A tryptophan on a short helix marks this site on bacterial holo-[acyl-carrier-protein] synthase, with charged side chains beside it and a serine-rich turn just beyond. The binder was a nanobody of 120 residues. Every structure and outcome described here was computed, and none was measured in an assay.

Target sequence: MLDIEIKGTGIDIIEVSRVNRLIDKYGDDFISKVFTENEWRYCSSKSNPSIHLSLRIAAKEAVAKALGWQKHSIPWKDIEYNVDDEVPKVILNGRLKALAVERGIHKIIVSGTHSKEYAVCNAIAVSK

Starting nanobody: QVKLQQSGGGLVQPGGSLRLSCAASESFSGVRLLGWYRQAPGNQRELVATIWKNNVKYYADSVKGRFTISRDNAKNTVYLQMNNLEPGDTAVYYCNLMKAVNGDDTVDYWGQGTQVTVSS

In silico complex, binder last:
């Protein structure tokens, strides 16, 4: 039995101005499709929510890549990016959780950062 | 500190409507998010609806299309219009005000709670 194995990696970068345009154009529909209740509450508490929302999108994209999700659309709400204790954590639900179980993935390690213009996140899917 | 006074609520039959109100002791200046949460006995408090400073609204899936959150800045009041009520909507409803303090720091204020009971 292997102790720990890297099963996949992913990285993604998101332009904050693009997220601003999506909010301006689609409002409630965009927000409710992509973000969990916890993500929205956290991000909307910030002075510039779009930066933090962009980081969640980057994280969701990175995680989907690390899990090997190959379908056209990501089930966005199946991936929650959480920062309760200053360390970002990913919570998987639904189809993405089922995929992780199928692939023997026990944990997803994420690290994200942002500037005023971009948000980036990487993800490492590990066994055990 | 901000005080939130709730009104409305009560007993209603399935399919009925209620409007909840929550009046704040000060203006909504500096408020990041206003919302309604609910808690049924034995359950955790859950989000029902929120409204952001730019009027972007977020609804729990279970109430989307039936509930509407709104606010009146002149009266420092946030509302929840609840239509087509179902027995599963039975809970104590709490209003929440999230106020900016410094930078990204916030403070939450909660109303006293209002019972909503949906039964035939």
């Amino acid at each position: 039995m292997l102790d720990i194995e890297i099963k996949g990696t992913g990285i993604d970068i998101i332009e904050v101005s693009r997220v601003n345009r999506l909010i301006d154009k689609y409002g409630d529909d965009f927000i409710s499709k992509v973000f969990t209740e916890n993500e929205w509450r956290y991000c909307s508490s910030k002075s510039n929510p779009s930066i933090h929302l962009s980081l969640r999108i980057a994280a969701k994209e990175a995680v989907a890549k690390a899990l090997g999700w190959q379908k056209h659309s990501i089930p966005w709400k199946d991936i929650e990016y959480n920062v309760d204790d200053e360390v970002p954590k990913v919570i998987l639900n639904g189809r993405l959780k089922a995929l992780a179980v199928e692939r023997g993935i026990h944990k997803i390690i994420v690290s994200g950062t942002h500037s005023k213009e971009y948000a980036v996140c990487n993800a490492i899917a590990v066994s055990k | 500190q901000v005080k939130l006074q709730q009104s409305g609520g009560g007993l209603v039959q399935p399919g009925g409507s209620l409007r909840l109100s929550c009046a704040a002791s000060e203006s909504f200046s500096g408020v990041r998010l206003l919302g309604w949460y609910r808690q049924a006995p034995g359950n955790q408090r859950e989000l029902v609806a929120t409204i952001w400073k730019n009027n972007v609204k977020y609804y729990a899936d279970s109430v989307k299309g039936r509930f509407t959150i709104s606010r009146d800045n002149a009266k420092n009041t946030v509302y929840l219009q609840m239509n087509n009520l179902e027995p599963g909507d039975t809970a104590v409803y709490y209003c929440n005000l999230m106020k900016a303090v410094n930078g990204d720091d916030t403070v939450d204020y909660w109303g006293q709670g209002t019972q909503v009971t949906v039964s035939s």

Residues are numbered sequentially along each chain, not by an antibody scheme. In the starting model, the binder's CDR2 lay around target Trp40, while CDR3 and the framework met target Arg41. CDR1 and CDR3 both reached the target's Ser45 to Ser47 turn. Each design made one replacement in the running best, initially the starting nanobody.

## Design 1: Y58R

Binder Tyr58, in CDR2, lay against target Ile31, Ser32, Glu37 and Trp40, and hydrogen-bonded to Lys77 and the backbone of Phe35 and Glu37. Checked in silico, Y58R looked like a large downgrade. No reliable bound arrangement emerged. In this setting, arginine apparently could not make up for the ring's contacts, and it may have brought positive charge too near target Lys77.

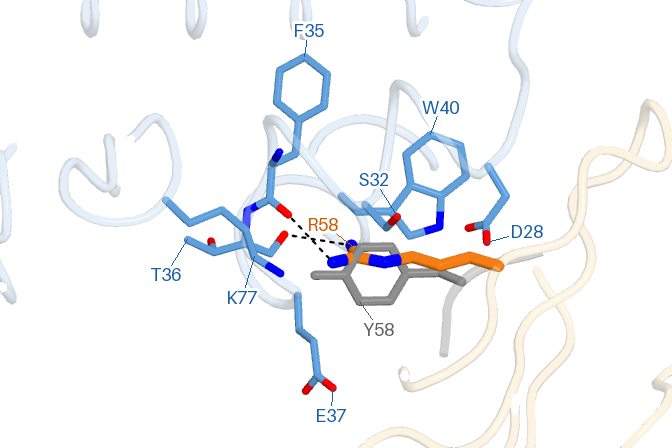
Y58R, with the old side chain in gray, the new one in orange and target residues, including Glu37, Trp40 and Lys77, in blue. In every panel, a dashed line is a polar contact in that particular model; the discussion ignores those that don't recur across predictions.

## Design 2: M98D

Binder Met98, in CDR3, rested on target Arg41 and Ser45. Relative to the running best, M98D greatly weakened the predicted association, and the binder's placement became uncertain. An aspartate near an arginine can look attractive, but methionine probably supplied a nonpolar cover that a short, strongly hydrated carboxylate could not.

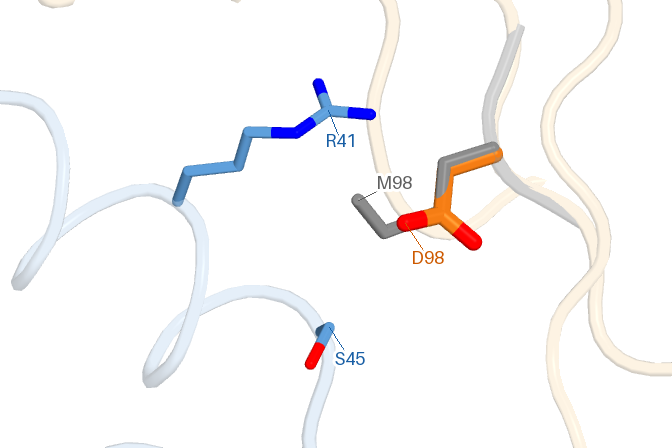
M98D laid onto the earlier design's pose, with target Arg41 and Ser45.

## Design 3: R32T

Binder Arg32, in CDR1, ran along target Ser45 and Ser47 and hydrogen-bonded to the Ser45 backbone. The R32T change was predicted to hurt binding severely. The complex could not be modelled with confidence. Threonine can donate a hydrogen bond, but it was probably too short to reach the turn.

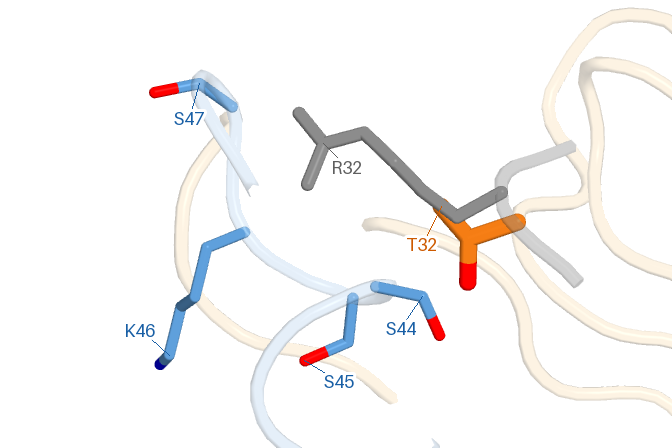
R32T beside target Ser44, Ser45, Lys46 and Ser47.

## Design 4: T106L

Binder Thr106, in CDR3, only grazed target Ser45. In silico, T106L looked like a major step backward, with no dependable binding geometry. So light a contact hardly explains the loss. Leucine may have crowded a polar edge, or the loop may have needed threonine to keep its shape.

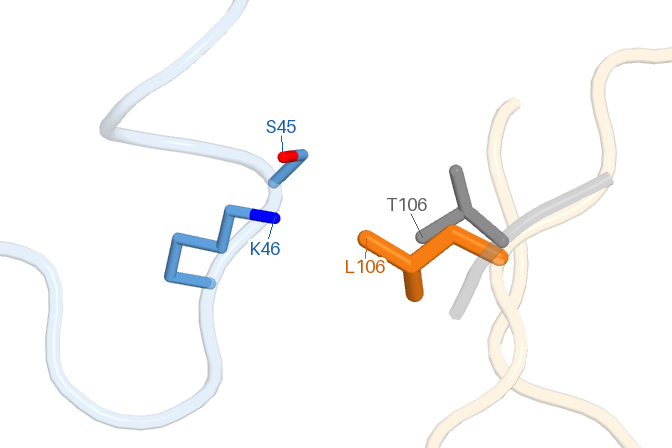
T106L laid onto the earlier design's pose, with target Ser45 and Lys46.

## Design 5: V56F

Binder Val56, in CDR2, sat against target Trp40. Compared with the running best, V56F sharply weakened the modelled association and left the binder without a clear placement. Aromatic rings often pair well, but the space between the target's Trp40, Ile23 and Ile31 was probably too tight for phenylalanine.

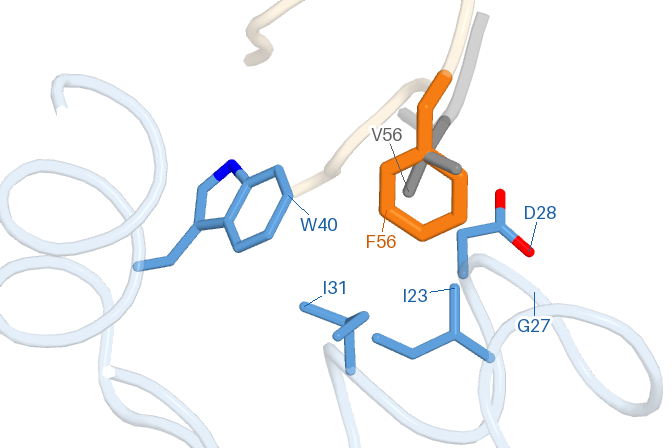
V56F among target Ile23, Ile31 and Trp40.

## Design 6: L33V

Binder Leu33, in CDR1, made glancing contact with target Trp40, Arg41 and Ser44. The L33V change hurt predicted binding, and no trustworthy complex was obtained. Valine is shorter and branches nearer the backbone, so it may have left a gap or altered the loop.

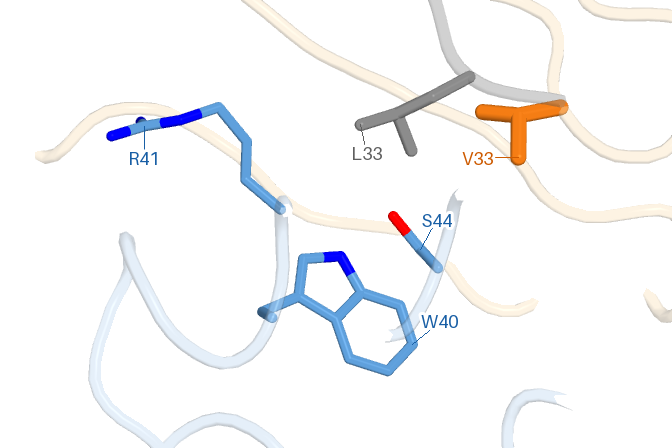
L33V facing target Trp40, Arg41 and Ser44.

## Design 7: D104G

Binder Asp104, in CDR3, leaned on target Lys46 and hydrogen-bonded to both the backbone and side chain of Ser47. Tested computationally, D104G looked like a downgrade. The binding geometry was left unresolved. Glycine removed the carboxylate from the polar turn and probably made CDR3 more flexible as well.

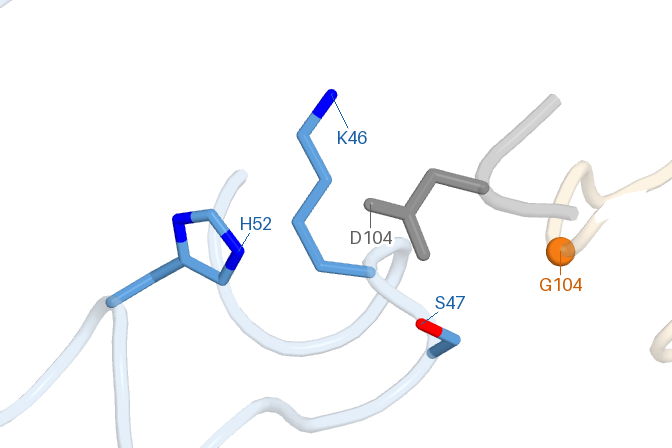
D104G near target Lys46, Ser47 and His52.

## Design 8: Y58V

Binder Tyr58 spanned the target surface from Ile31 to Trp40 and bonded to the backbone between them. Relative to the running best, Y58V weakened the predicted association, with no well-defined complex. Valine kept some nonpolar character but presumably lacked both the reach and the donor group needed for that backbone.

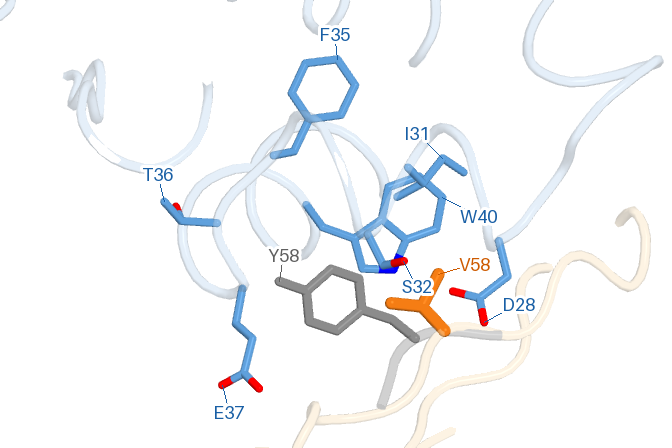
Y58V with target Ile31, Phe35, Glu37 and Trp40.

## Design 9: L33R

Binder Leu33 sat at the fringe of target Trp40, Arg41 and Ser44. The L33R change was predicted to hurt binding badly, and the nanobody could not be placed reliably. A long cationic side chain probably suited neither the available space nor the charge of neighbouring target Arg41.

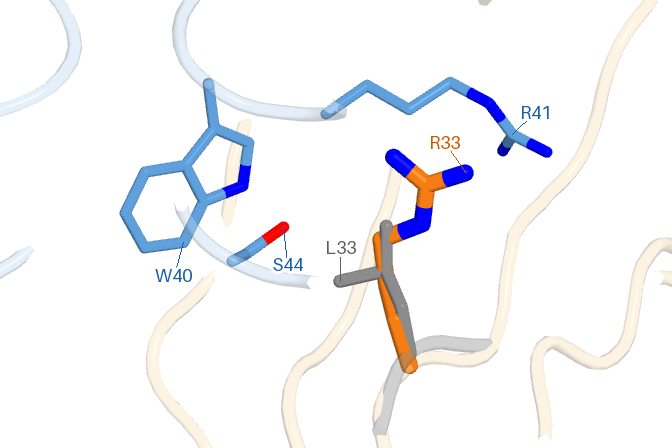
L33R laid onto the earlier design's pose, with target Trp40, Arg41 and Ser44.

## Design 10: L33M

L33M put a flexible, unbranched side chain where binder Leu33 had brushed target Trp40, Arg41 and Ser44. Checked in silico, it looked like a poorer binder, and its bound position was uncertain. Since valine and methionine are both nonpolar, hydrophobicity alone did not seem sufficient. Leucine's particular shape probably mattered, though its faint contacts did not show how.

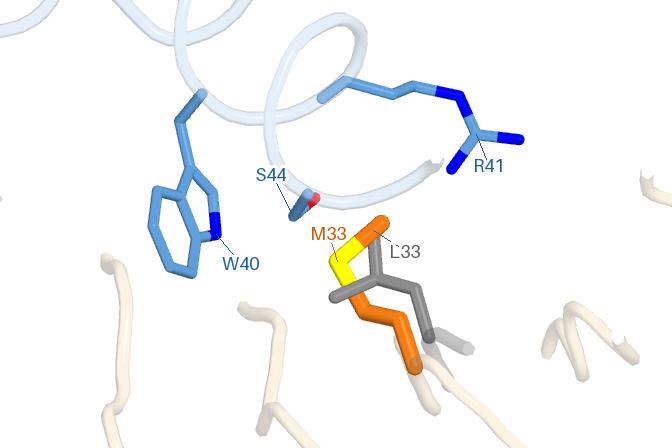
L33M next to target Trp40, Arg41 and Ser44.

## Design 11: R32N

Binder Arg32 followed the target turn past Ser45 and Ser47, bonding to the Ser45 backbone. Against the running best, R32N weakened the computed association and gave no convincing complex. Asparagine's predicted loss was milder than threonine's, but both results suggested that a polar group needed arginine's length to be useful here.

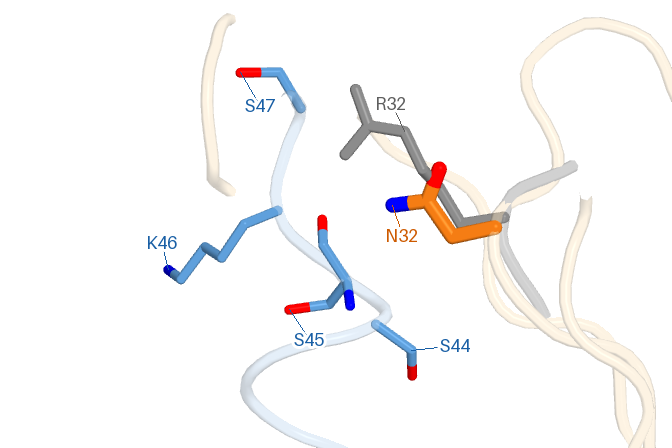
R32N alongside the target segment from Ser44 to Ser47.

## Design 12: N54D

Binder Asn54, in CDR2, had no persistent contact with the target. The N54D change helped predicted binding, and this design became the running best.

Asp54 made no lasting contact either, and the hydrogen bond from binder Tyr58 to target Lys77 disappeared. The contacts therefore did not explain the gain. An effect on the CDR2 turn or on longer-range electrostatics was possible.

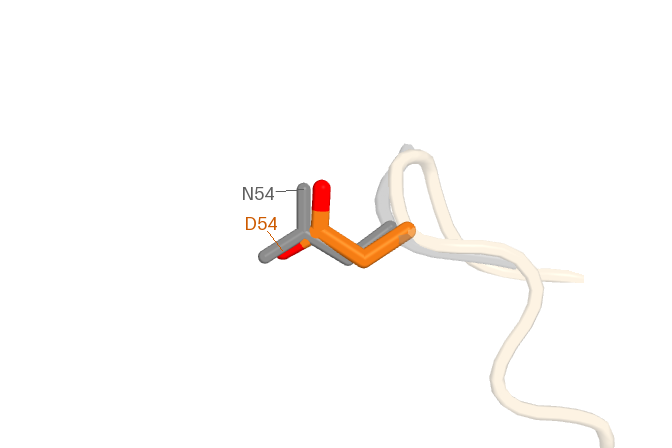
N54D, with no target residue close enough to be drawn.

## Design 13: Y58S

With Asp54 in place, binder Tyr58 touched target Ile31, Ser32, Thr36, Glu37 and Trp40 and still bonded to the backbone of Phe35 and Glu37. In silico, Y58S looked like a steep downgrade, with no credible bound arrangement. Serine retained a hydroxyl but probably held it too far from the target backbone, while leaving the ring's space empty.

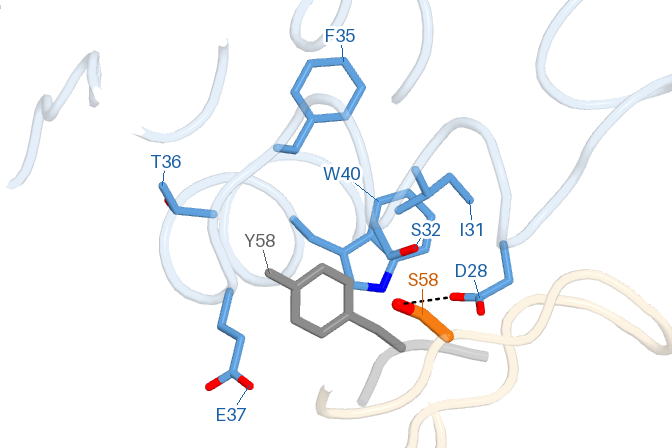
Y58S with target Ile31, Phe35, Thr36, Glu37 and Trp40.

## Design 14: W52N

Binder Trp52, in CDR2, pressed against target Trp40 and Pro49. Relative to the running best, W52N greatly strengthened the predicted association. It was carried forward together with N54D.

Asn52 kept contact with target Trp40 but not Pro49. Binder Leu33 now sat firmly on target Arg41 and Ser44, and binder Lys53 gained a hydrogen bond to the target's Ser47 backbone. Hydrogen bonds from the binder's Lys57 backbone to target Asp28, and from binder Asp104 to the Ser47 side chain, were lost. The bulky indole had probably held neighbouring residues away from the target, so that a smaller side chain let them settle closer.

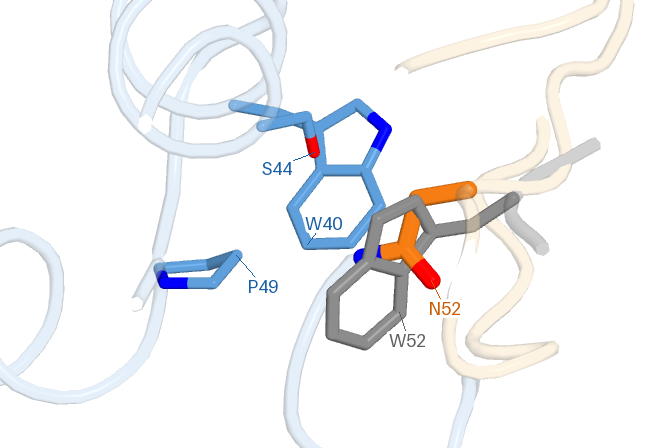
W52N near target Trp40, Ser44 and Pro49.

## Design 15: D104W

Binder Asp104 still touched target Lys46 and bonded to the Ser47 backbone. The D104W change hurt predicted binding.

Trp104 found no stable contact, and a backbone hydrogen bond from binder Tyr59 to target Asp28 was also lost. As with glycine, the likely cost was the loss of a compact acceptor at the turn, for which extra bulk was no substitute.

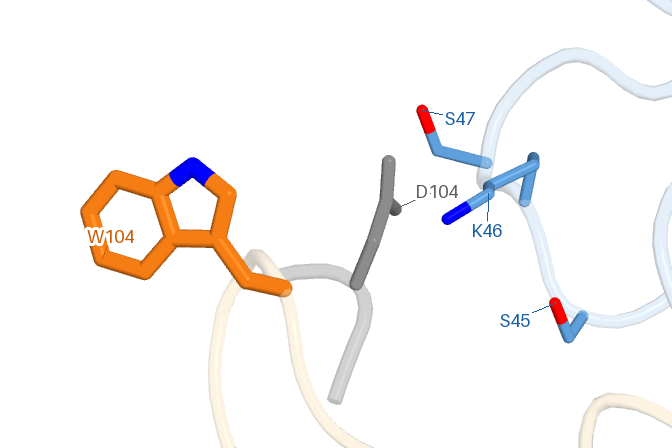
D104W by target Ser45, Lys46 and Ser47.

## Design 16: D108E

Binder Asp108, in CDR3, formed a salt bridge with target Arg41. Checked in silico, D108E looked like a wash, so the running best kept aspartate.

Glu108 preserved the salt bridge, while binder Asn96 lost its hydrogen bond to the same arginine. The charge pair apparently tolerated a longer side chain without profiting from it.

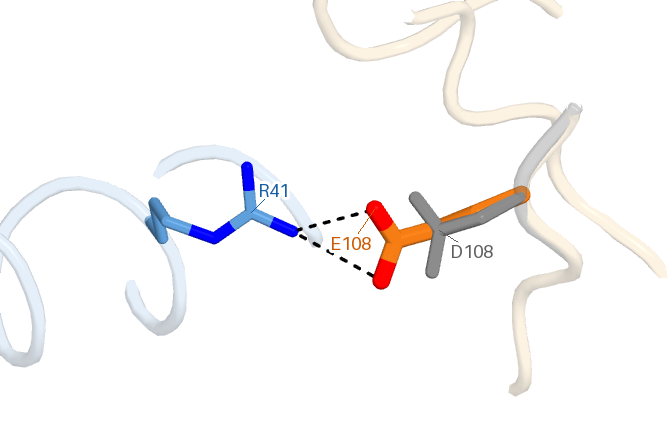
D108E with target Arg41.

## Design 17: Y58R

In the running best, now carrying Asn52 and Asp54, binder Tyr58 contacted target Ile31, Ser32, Glu37 and Trp40 and bonded to the backbone of Phe35 and Glu37. Relative to that design, Y58R strengthened the predicted association and was kept.

Arg58 lay along target Ile31, Ser32 and Trp40 and hydrogen-bonded to the backbone of Phe35 and Thr36, despite the like charge of nearby target Lys77. Unlike valine or serine, arginine has both a long stem and donor groups at its tip.

The same replacement had been strongly disfavored in the starting nanobody. The closer fit around Asn52 may have positioned the arginine better, or Asp54 may have offset its charge, but no design separated these possibilities.

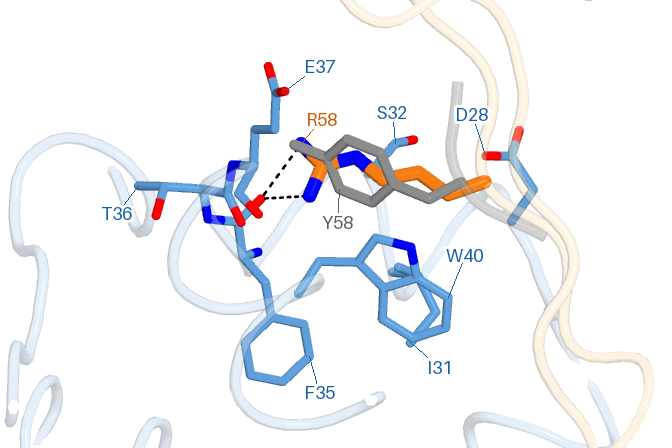
Y58R with target Ile31, Ser32, Phe35, Thr36, Trp40 and Lys77.

## The resulting nanobody

The best design overall was Design 17, which combined W52N, N54D and Y58R. It was predicted to bind far better than the starting nanobody, and its interface was modelled with confidence.

Final sequence: QVKLQQSGGGLVQPGGSLRLSCAASESFSGVRLLGWYRQAPGNQRELVATINKDNVKRYADSVKGRFTISRDNAKNTVYLQMNNLEPGDTAVYYCNLMKAVNGDDTVDYWGQGTQVTVSS

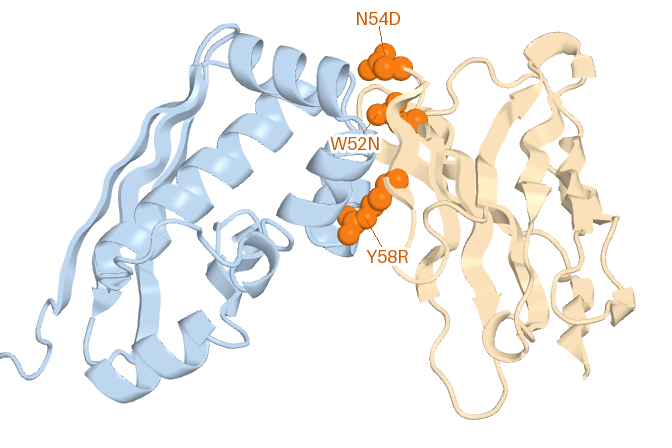
The whole final complex, with the target in pale blue, the binder in pale orange and the side chains that differ from the start as orange spheres.

## What the target asks of a binder

Around target Trp40, the predictions favored a close fit from modest side chains: the binder's Asn52, Val56 and Leu33, with Thr50 supplying a hydrogen bond. Binder position 58 called for a long residue able to cover Trp40 and bond to the backbone near target Phe35. Tyrosine served initially, and arginine was preferred only once Asn52 and Asp54 were present. Asp54 itself was favored without a visible contact.

At target Arg41, the models favored the nonpolar cover of binder Met98 and accepted either acid at position 108, supported by hydrogen bonds from binder Tyr37 and Asn96. At the target's Ser45 to Ser47 turn, they favored the long Arg32, the compact Asp104 and the small Thr106, with Lys53 also reaching the backbone. Binder Tyr59 and Lys64 held target Asp28 at the far edge, though neither position was varied.

The predictions argued against large aromatics at binder positions 52, 56 and 104, short side chains at 32 and 58, and glycine at 104. They also disfavored aspartate at 98, leucine at 106 and every replacement tried for Leu33.